The starting design was an 80-residue, three-helix minibinder against a Crp/Fnr family transcriptional regulator from Alphaproteobacteria. All structures and binding outcomes here were predicted computationally, not measured.

Target sequence: MAKSCGACAVRTTAICSVLDDGTLAGLAAHGLQRRLARGETLERRGDAAQVCANLQSGLMKIASVNAEGDESIVGLAGPGDLIGQPFGGTVEHDLVALTDVTLCVFPQAPFAAAMAGNPAMGALLLRRMIDDLATARRWLVRLGRASAVARVAGLIADIAARLPGAKPGAGFDLPLSRGEIADLLGLTIETVSRQMTRLRAAGVIDLPGGRGIAIRDADALAIAAEARV

Starting binder sequence: GETDYQRFRRRTIEELQPELFRALRAMIKLQAENGSLLVYRLFYEHVYGEDAPKDFQATDASINAFVREAVDRLVEPERQ

The predicted pose of the binder on its target:
Amino acid sequence: MAKSCGACAVRTTAICSVLDDGTLAGLAAHGLQRRLARGETLERRGDAAQVCANLQSGLMKIASVNAEGDESIVGLAGPGDLIGQPFGGTVEHDLVALTDVTLCVFPQAPFAAAMAGNPAMGALLLRRMIDDLATARRWLVRLGRASAVARVAGLIADIAARLPGAKPGAGFDLPLSRGEIADLLGLTIETVSRQMTRLRAAGVIDLPGGRGIAIRDADALAIAAEARV
Amino acid sequence: GETDYQRFRRRTIEELQPELFRALRAMIKLQAENGSLLVYRLFYEHVYGEDAPKDFQATDASINAFVREAVDRLVEPERQ
Repeated sequence: MAKSCGACAVRTTAICSVLDDGTLAGLAAHGLQRRLARGETLERRGDAAQVCANLQSGLMKIASVNAEGDESIVGLAGPGDLIGQPFGGTVEHDLVALTDVTLCVFPQAPFAAAMAGNPAMGALLLRRMIDDLATARRWLVRLGRASAVARVAGLIADIAARLPGAKPGAGFDLPLSRGEIADLLGLTIETVSRQMTRLRAAGVIDLPGGRGIAIRDADALAIAAEARV
Repeated sequence: GETDYQRFRRRTIEELQPELFRALRAMIKLQAENGSLLVYRLFYEHVYGEDAPKDFQATDASINAFVREAVDRLVEPERQ
């Protein structure tokens, strides 16, 4: 077994978790540890798809560019997620690091071979795609029906859940600019700022400076994320 | 102009459905070529809420037809 697989923080949660040691070692022999700094791009839309990757730490944005050249964030990827295009074709989205990121990167062909020989790997990927769709639908409801405070509270909770170093009461940096938050949530920058101030005033969060945020009352944050005001 | 919500919803729907179609088609085809219909069966049961037909013949045409209809049902908002 490759040394990086033995120490991999997402080994038990990543798609590779259903592979026996021999198959995993074979796939890992083609794998490469990659580090991206905040702002670096893994793939650009339009490139030929040649790799897929398990995200080991950090957060990435999934960006879509329309025909007019406008960019918007269509999703986020966190630890344990499979990213890239495992079945070939053309890369559909830009993948850009929001924090420092570590990845285990595999060429597409060895990944496809592992899946062909292991039906349980396909079943796990299907389950994750179904779960991702359910999450995306909850997000669409949030964007379509939820109050502005519910959208902001929900994003804070979602990001905190993906950053395993965040502890109750401990601060973390929100790895999105106010503009990126506004774009993701379908709000103006002014509205985002107002809702963060509202949550702070209610004692739900603190804003210690810069992009820093601390969750003071996780139950109240969860209630706010479901609010219809 | 188009509101930020309308733009986001249009873009998500326009990209989500083709991406799901391509990924699921490739998975079902790859595993069917290796003697397994597990992904087909699981996806059918998830979408339709009943056991998958046991007589499914996995060809390019049948996989395409199945995945197209099933993905449409899965992402269709009016099925609510």

The binder's long first helix made most of the interface, running from target Leu140 and Leu143 across a hydrophobic patch around Phe87, Met115 and Met129. Helix 2 lay along the target helix spanning Pro119 to Ile130, and helix 3 reached target Leu133 and Arg137. This design served as the first lead.

## Q31S+L42D

Binder Gln31 hydrogen-bonded to the backbone of target Pro119, and binder Leu42 rested on target Ala123. With Q31S+L42D, the binder was predicted to bind less tightly, so the pair was dropped. No reliable pose emerged. Serine may have been too short, or aspartate too polar for a hydrophobic contact.

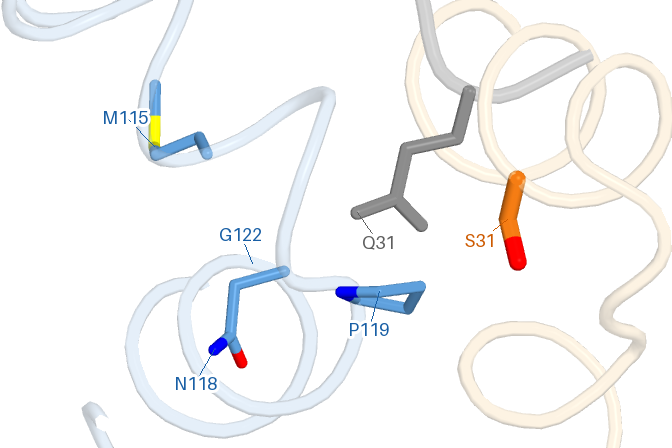
Q31S, with the old side chain in gray, the new in orange, and target Met115, Asn118, Pro119 and Gly122 in blue. Here and below, any dashes link polar atoms that lie close in one sampled model; the text counts only contacts that most of the models share.

## E19R+R73L

Binder Glu19 grazed target His93, while Arg73 in binder helix 3 had no steady partner. By the model's reckoning, this variant was about as good a binder as the current lead, which stayed in place. Arg19 brushed target His93 and Met129, and Leu73 brushed target Arg137, probably too lightly to matter.

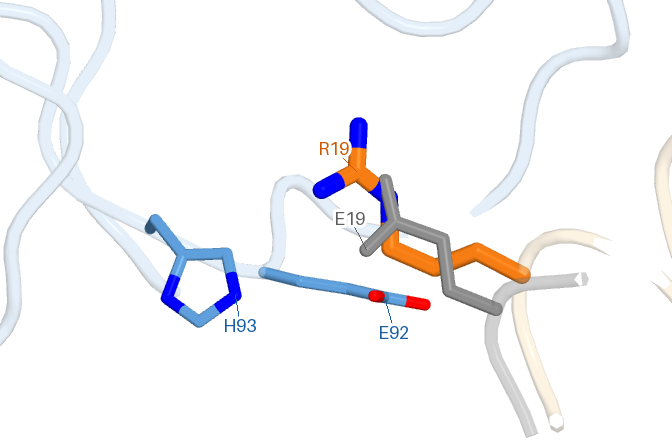
E19R beside target Glu92 and His93.

## R11H+L20I

In binder helix 1, Arg11 lay against target Val74 and Leu20 against target Met129. For this variant, the predicted strength of binding shrank, and it was set aside. The model could not place it reliably, so the contacts offered no explanation.

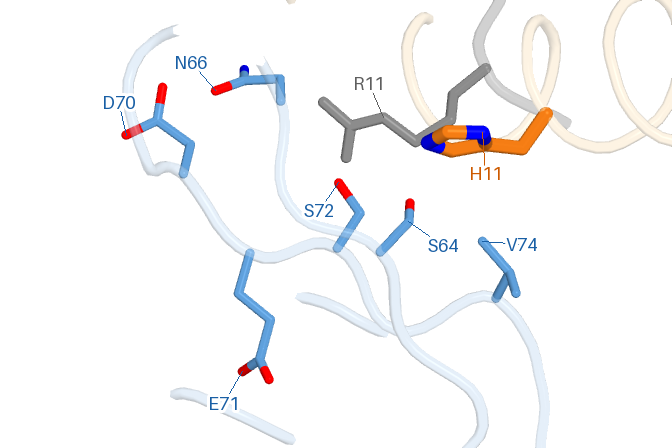
R11H near target Ser64, Ser72 and Val74.

## L42F+E76H

Binder Leu42 sat on target Ala123, and binder Glu76 skimmed target Arg137. With L42F+E76H engineered in, the target was expected to find the binder a looser partner, and neither mutation was kept. The pose was uncertain, though phenylalanine may have been too bulky between the helices.

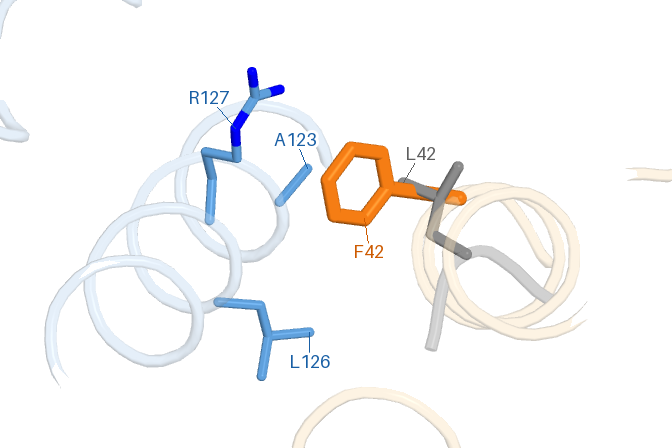
L42F facing target Ala123, Leu126 and Arg127.

## L42H

This variant changed only binder Leu42, the partner of target Ala123. When L42H was introduced, the model showed looser binding, so leucine stayed. No dependable pose remained. Together with the aspartate and phenylalanine variants, this suggested a site suited to a medium-sized aliphatic side chain.

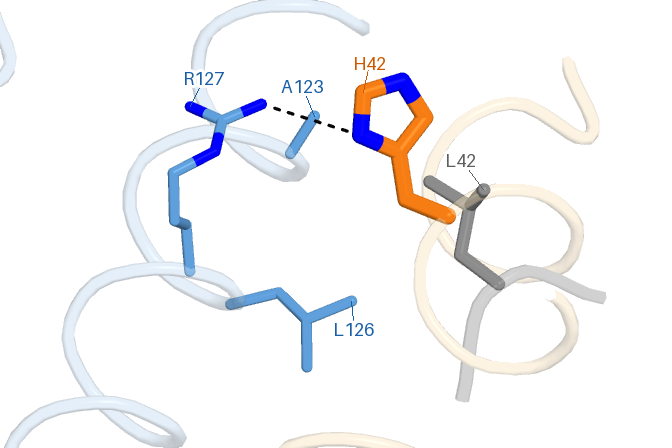
L42H facing target Ala123, Leu126 and Arg127.

## L42F+V75G

Binder Leu42 met target Ala123, and Val75 in binder helix 3 met target Leu133. In the predictions, this mutant looked like a step backward and was discarded. It had no settled pose. Both variants containing Phe42 had now lost ground, although glycine could also have removed packing or frayed helix 3.

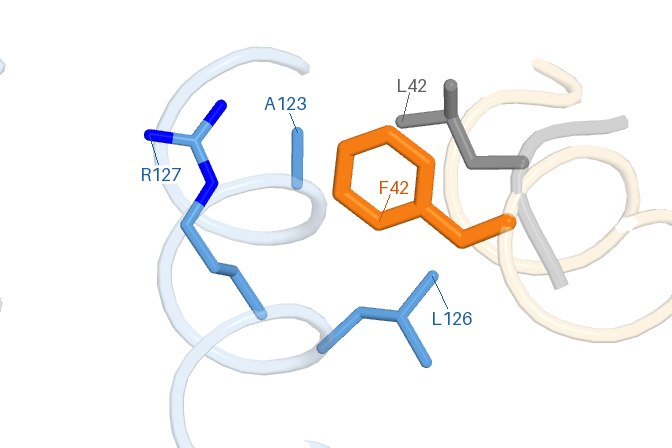
L42F near target Ala123, Leu126 and Arg127, with the variant laid onto the earlier design's pose.

## D4G+E19R

Asp4, near the start of binder helix 1, lay against target Gly186, and binder Glu19 only just reached target His93. With D4G+E19R, the binder was predicted to bind more tightly, and it became the current lead. Gly4 made no steady contact, Arg19 settled against target His93, and binder Met27 gained target Gly122. Since E19R had made no clear difference alongside R73L, removing Asp4 may have contributed, but neither mutation was tested alone.

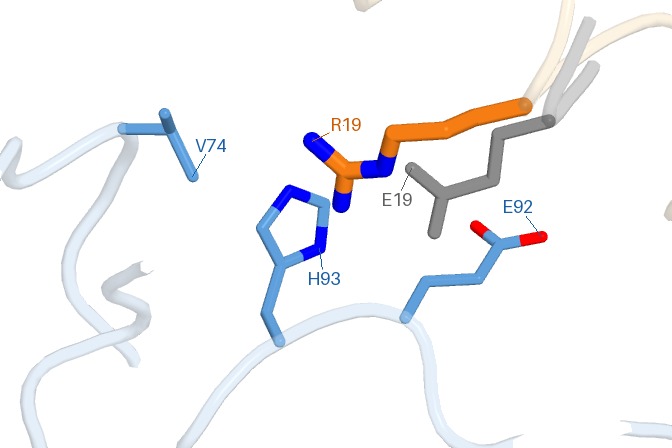
E19R among target Val74, Glu92 and His93.

## F8R

In the current lead, Phe8 made only glancing contact with target Leu184. By the model's reckoning, the F8R variant bound about equally well, and it was not adopted. Arg8 formed a salt bridge with target Asp183, hydrogen-bonded to target Ser72 and the Ile73 backbone, and leaned on target Leu184. The cost of stripping water from these polar groups may have cancelled the gain.

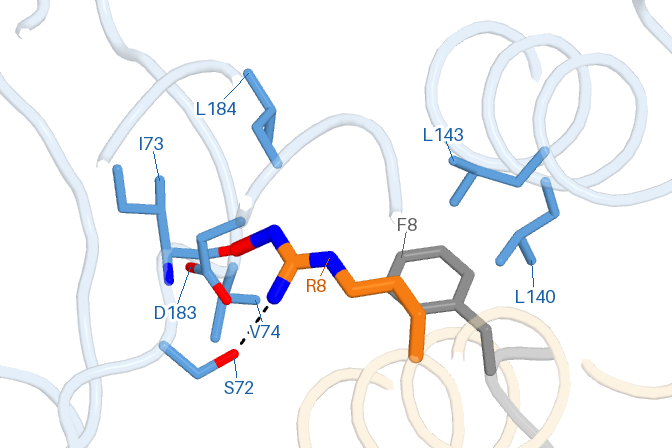
F8R with target Ser72, Ile73, Asp183 and Leu184.

## R19D+L24N

Binder Arg19 rested on target His93, and binder Leu24 on target Leu126. For this variant, the computed strength of binding shrank sharply, and the current lead stood. No reliable pose was found. Aspartate may have been repelled by target Glu92, while asparagine put a polar group on a hydrophobic surface.

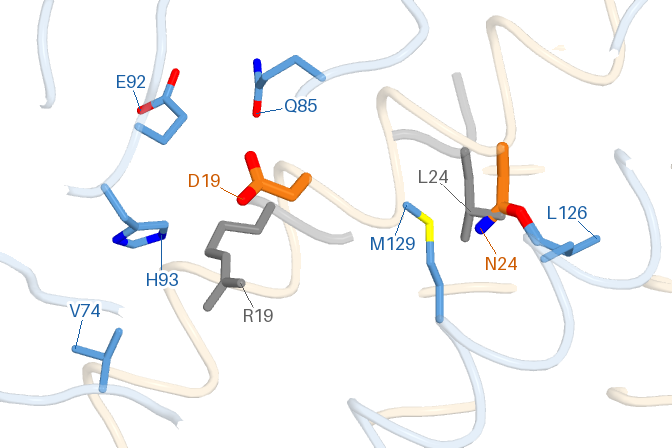
R19D+L24N with target Glu92, His93, Leu126 and Met129.

## L24H

Here binder Leu24, against target Leu126, was changed alone. With L24H engineered in, the target was predicted to find the binder a far looser partner, so leucine was retained. The complex could not be modelled with confidence. As with asparagine, a more polar side chain probably suited this hydrophobic patch poorly.

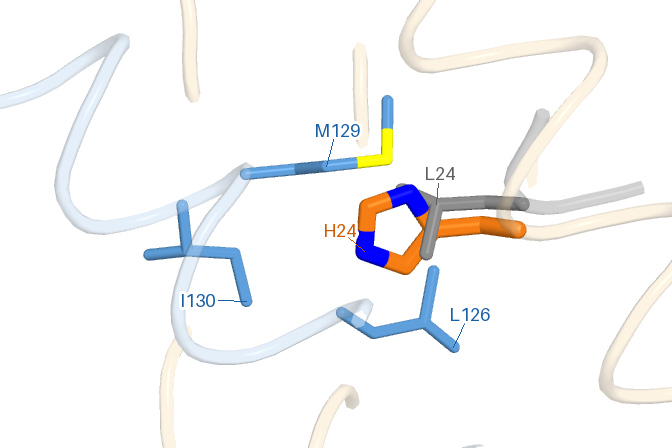
L24H beside target Leu126, Met129 and Ile130.

## R22M+V39F

Binder Arg22 formed a salt bridge with target Glu92, and Val39 in binder helix 2 sat over target Gly122. Introducing R22M+V39F gave much looser predicted binding, and the pair was rejected. The pose was unresolved. Methionine could not keep the salt bridge, and phenylalanine may have wedged the helices apart; either could account for the loss.

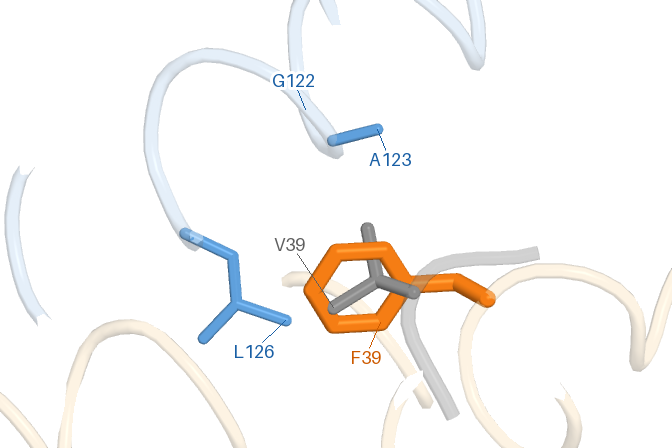
V39F opposite target Gly122, Ala123 and Leu126.

## E15Y

Glu15 of the current lead lightly touched target Val74 and His93. In the model, the E15Y mutant looked like a large improvement, and it became the current lead. Tyr15 packed against target Ile62, Val74 and His93. One turn along, binder Arg19 gained hydrogen bonds to the backbone of target Leu82 and Gly84, plus contact with target Met129. The ring probably covered a largely nonpolar surface that glutamate had left unused.

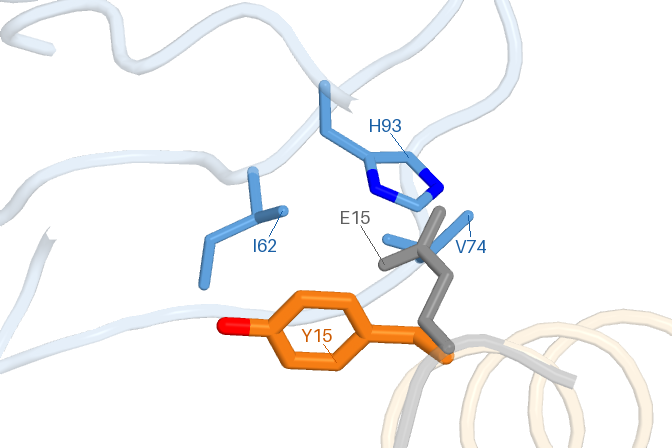
E15Y with target Ile62, Val74 and His93, the old binder laid onto the new pose.

## Y15T+R19L

Binder Tyr15 covered target Ile62, Val74 and His93, while binder Arg19 bonded to the target backbone. With Y15T+R19L, the binder was predicted to bind far less tightly, and both mutations were dropped. Thr15 merely grazed target Glu92 and His93, and Leu19 lay against target Gln85 and Glu92 without the hydrogen bonds. Lost ring packing and lost bonds were both plausible causes.

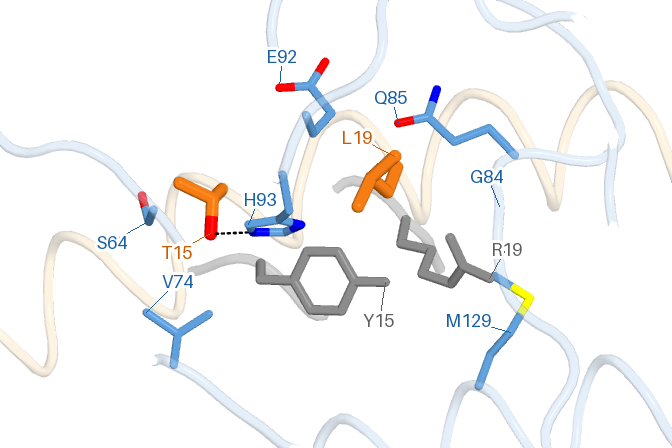
Y15T+R19L among target Val74, Gly84, Gln85, Glu92 and His93.

## F8V+E78L

Binder Phe8 now rested on target Ile73 and Leu184, while Glu78, late in binder helix 3, had no steady contact. By the model's reckoning, this variant was a stronger binder than the current lead and replaced it. Val8 met target Leu143, and Leu78 reached target Leu133, Arg137 and Leu140. Binder Tyr5 and Thr12 also gained contacts with target Leu140, although some others along helix 1 were lost. Broader hydrophobic coverage of this target helix likely helped, but the two mutations were not separated.

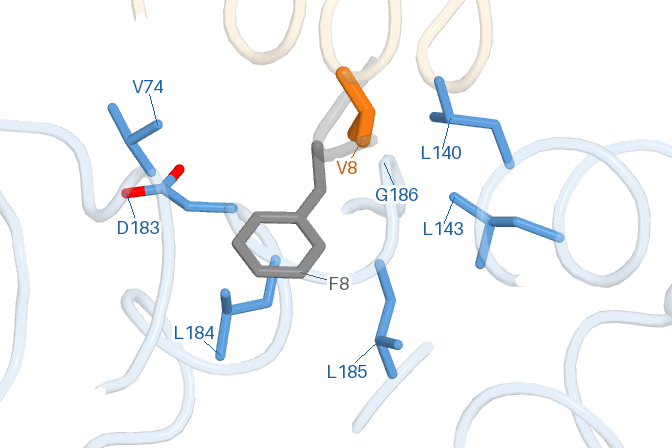
F8V near target Leu140, Leu143 and Leu184.

## R7K+A26K

Binder Arg7 skimmed target Gly186 and Leu187, and binder Ala26 sat on target Phe87. For this variant, the predicted strength of binding held about steady, and the current lead was kept. Lys7 had no steady partner, while Lys26 still met target Phe87, perhaps through its hydrocarbon stem with the charge left in water.

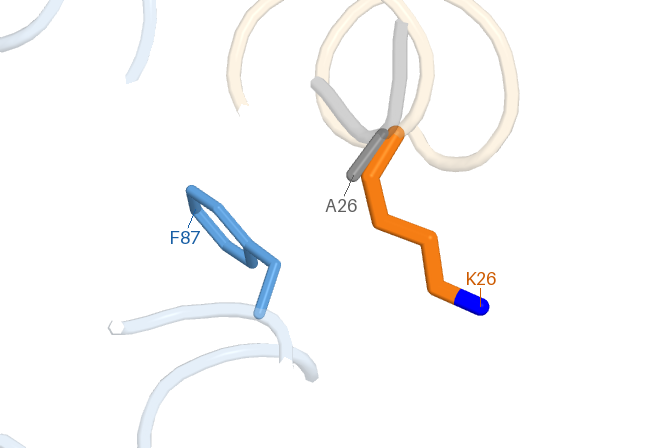
A26K beside target Phe87.

## The final design and what the target favored

The best design overall carried D4G+F8V+E15Y+E19R+E78L. It had a confidently modelled interface and was predicted to bind far better than the start.

Final binder sequence: GETGYQRVRRRTIEYLQPRLFRALRAMIKLQAENGSLLVYRLFYEHVYGEDAPKDFQATDASINAFVREAVDRLVEPLRQ

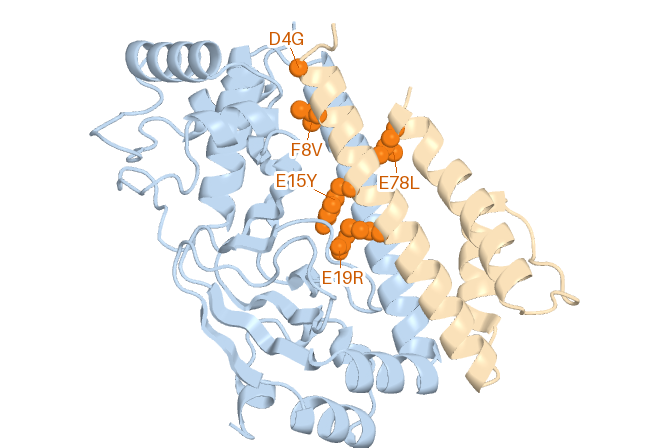
The final complex, with the target in pale blue, the binder in pale orange and the side chains that differ from the start as orange spheres.

The predictions favored a broad hydrophobic interface with a few polar anchors. The clearest gain came from tyrosine at binder position 15, over target Ile62, Val74 and His93. Single mutations also supported binder Leu24, by target Leu126 and Met129, and binder Leu42, on target Ala123. Binder Ala23, Met27 and Leu30 covered the patch around target Phe87 but were never varied.

Paired mutations gave less certain support to binder Arg19 reaching the target Gly84 backbone, binder Val8 and Leu78 along the target helix from Leu133 to Leu143, and glycine at binder position 4. The predictions disfavored polar replacements at binder position 24 and charged or aromatic ones at 42. Pairs that shortened Arg19, or enlarged Val39 while removing Arg22, also fared poorly. Extra polar contacts from binder position 8 brought no clear predicted benefit.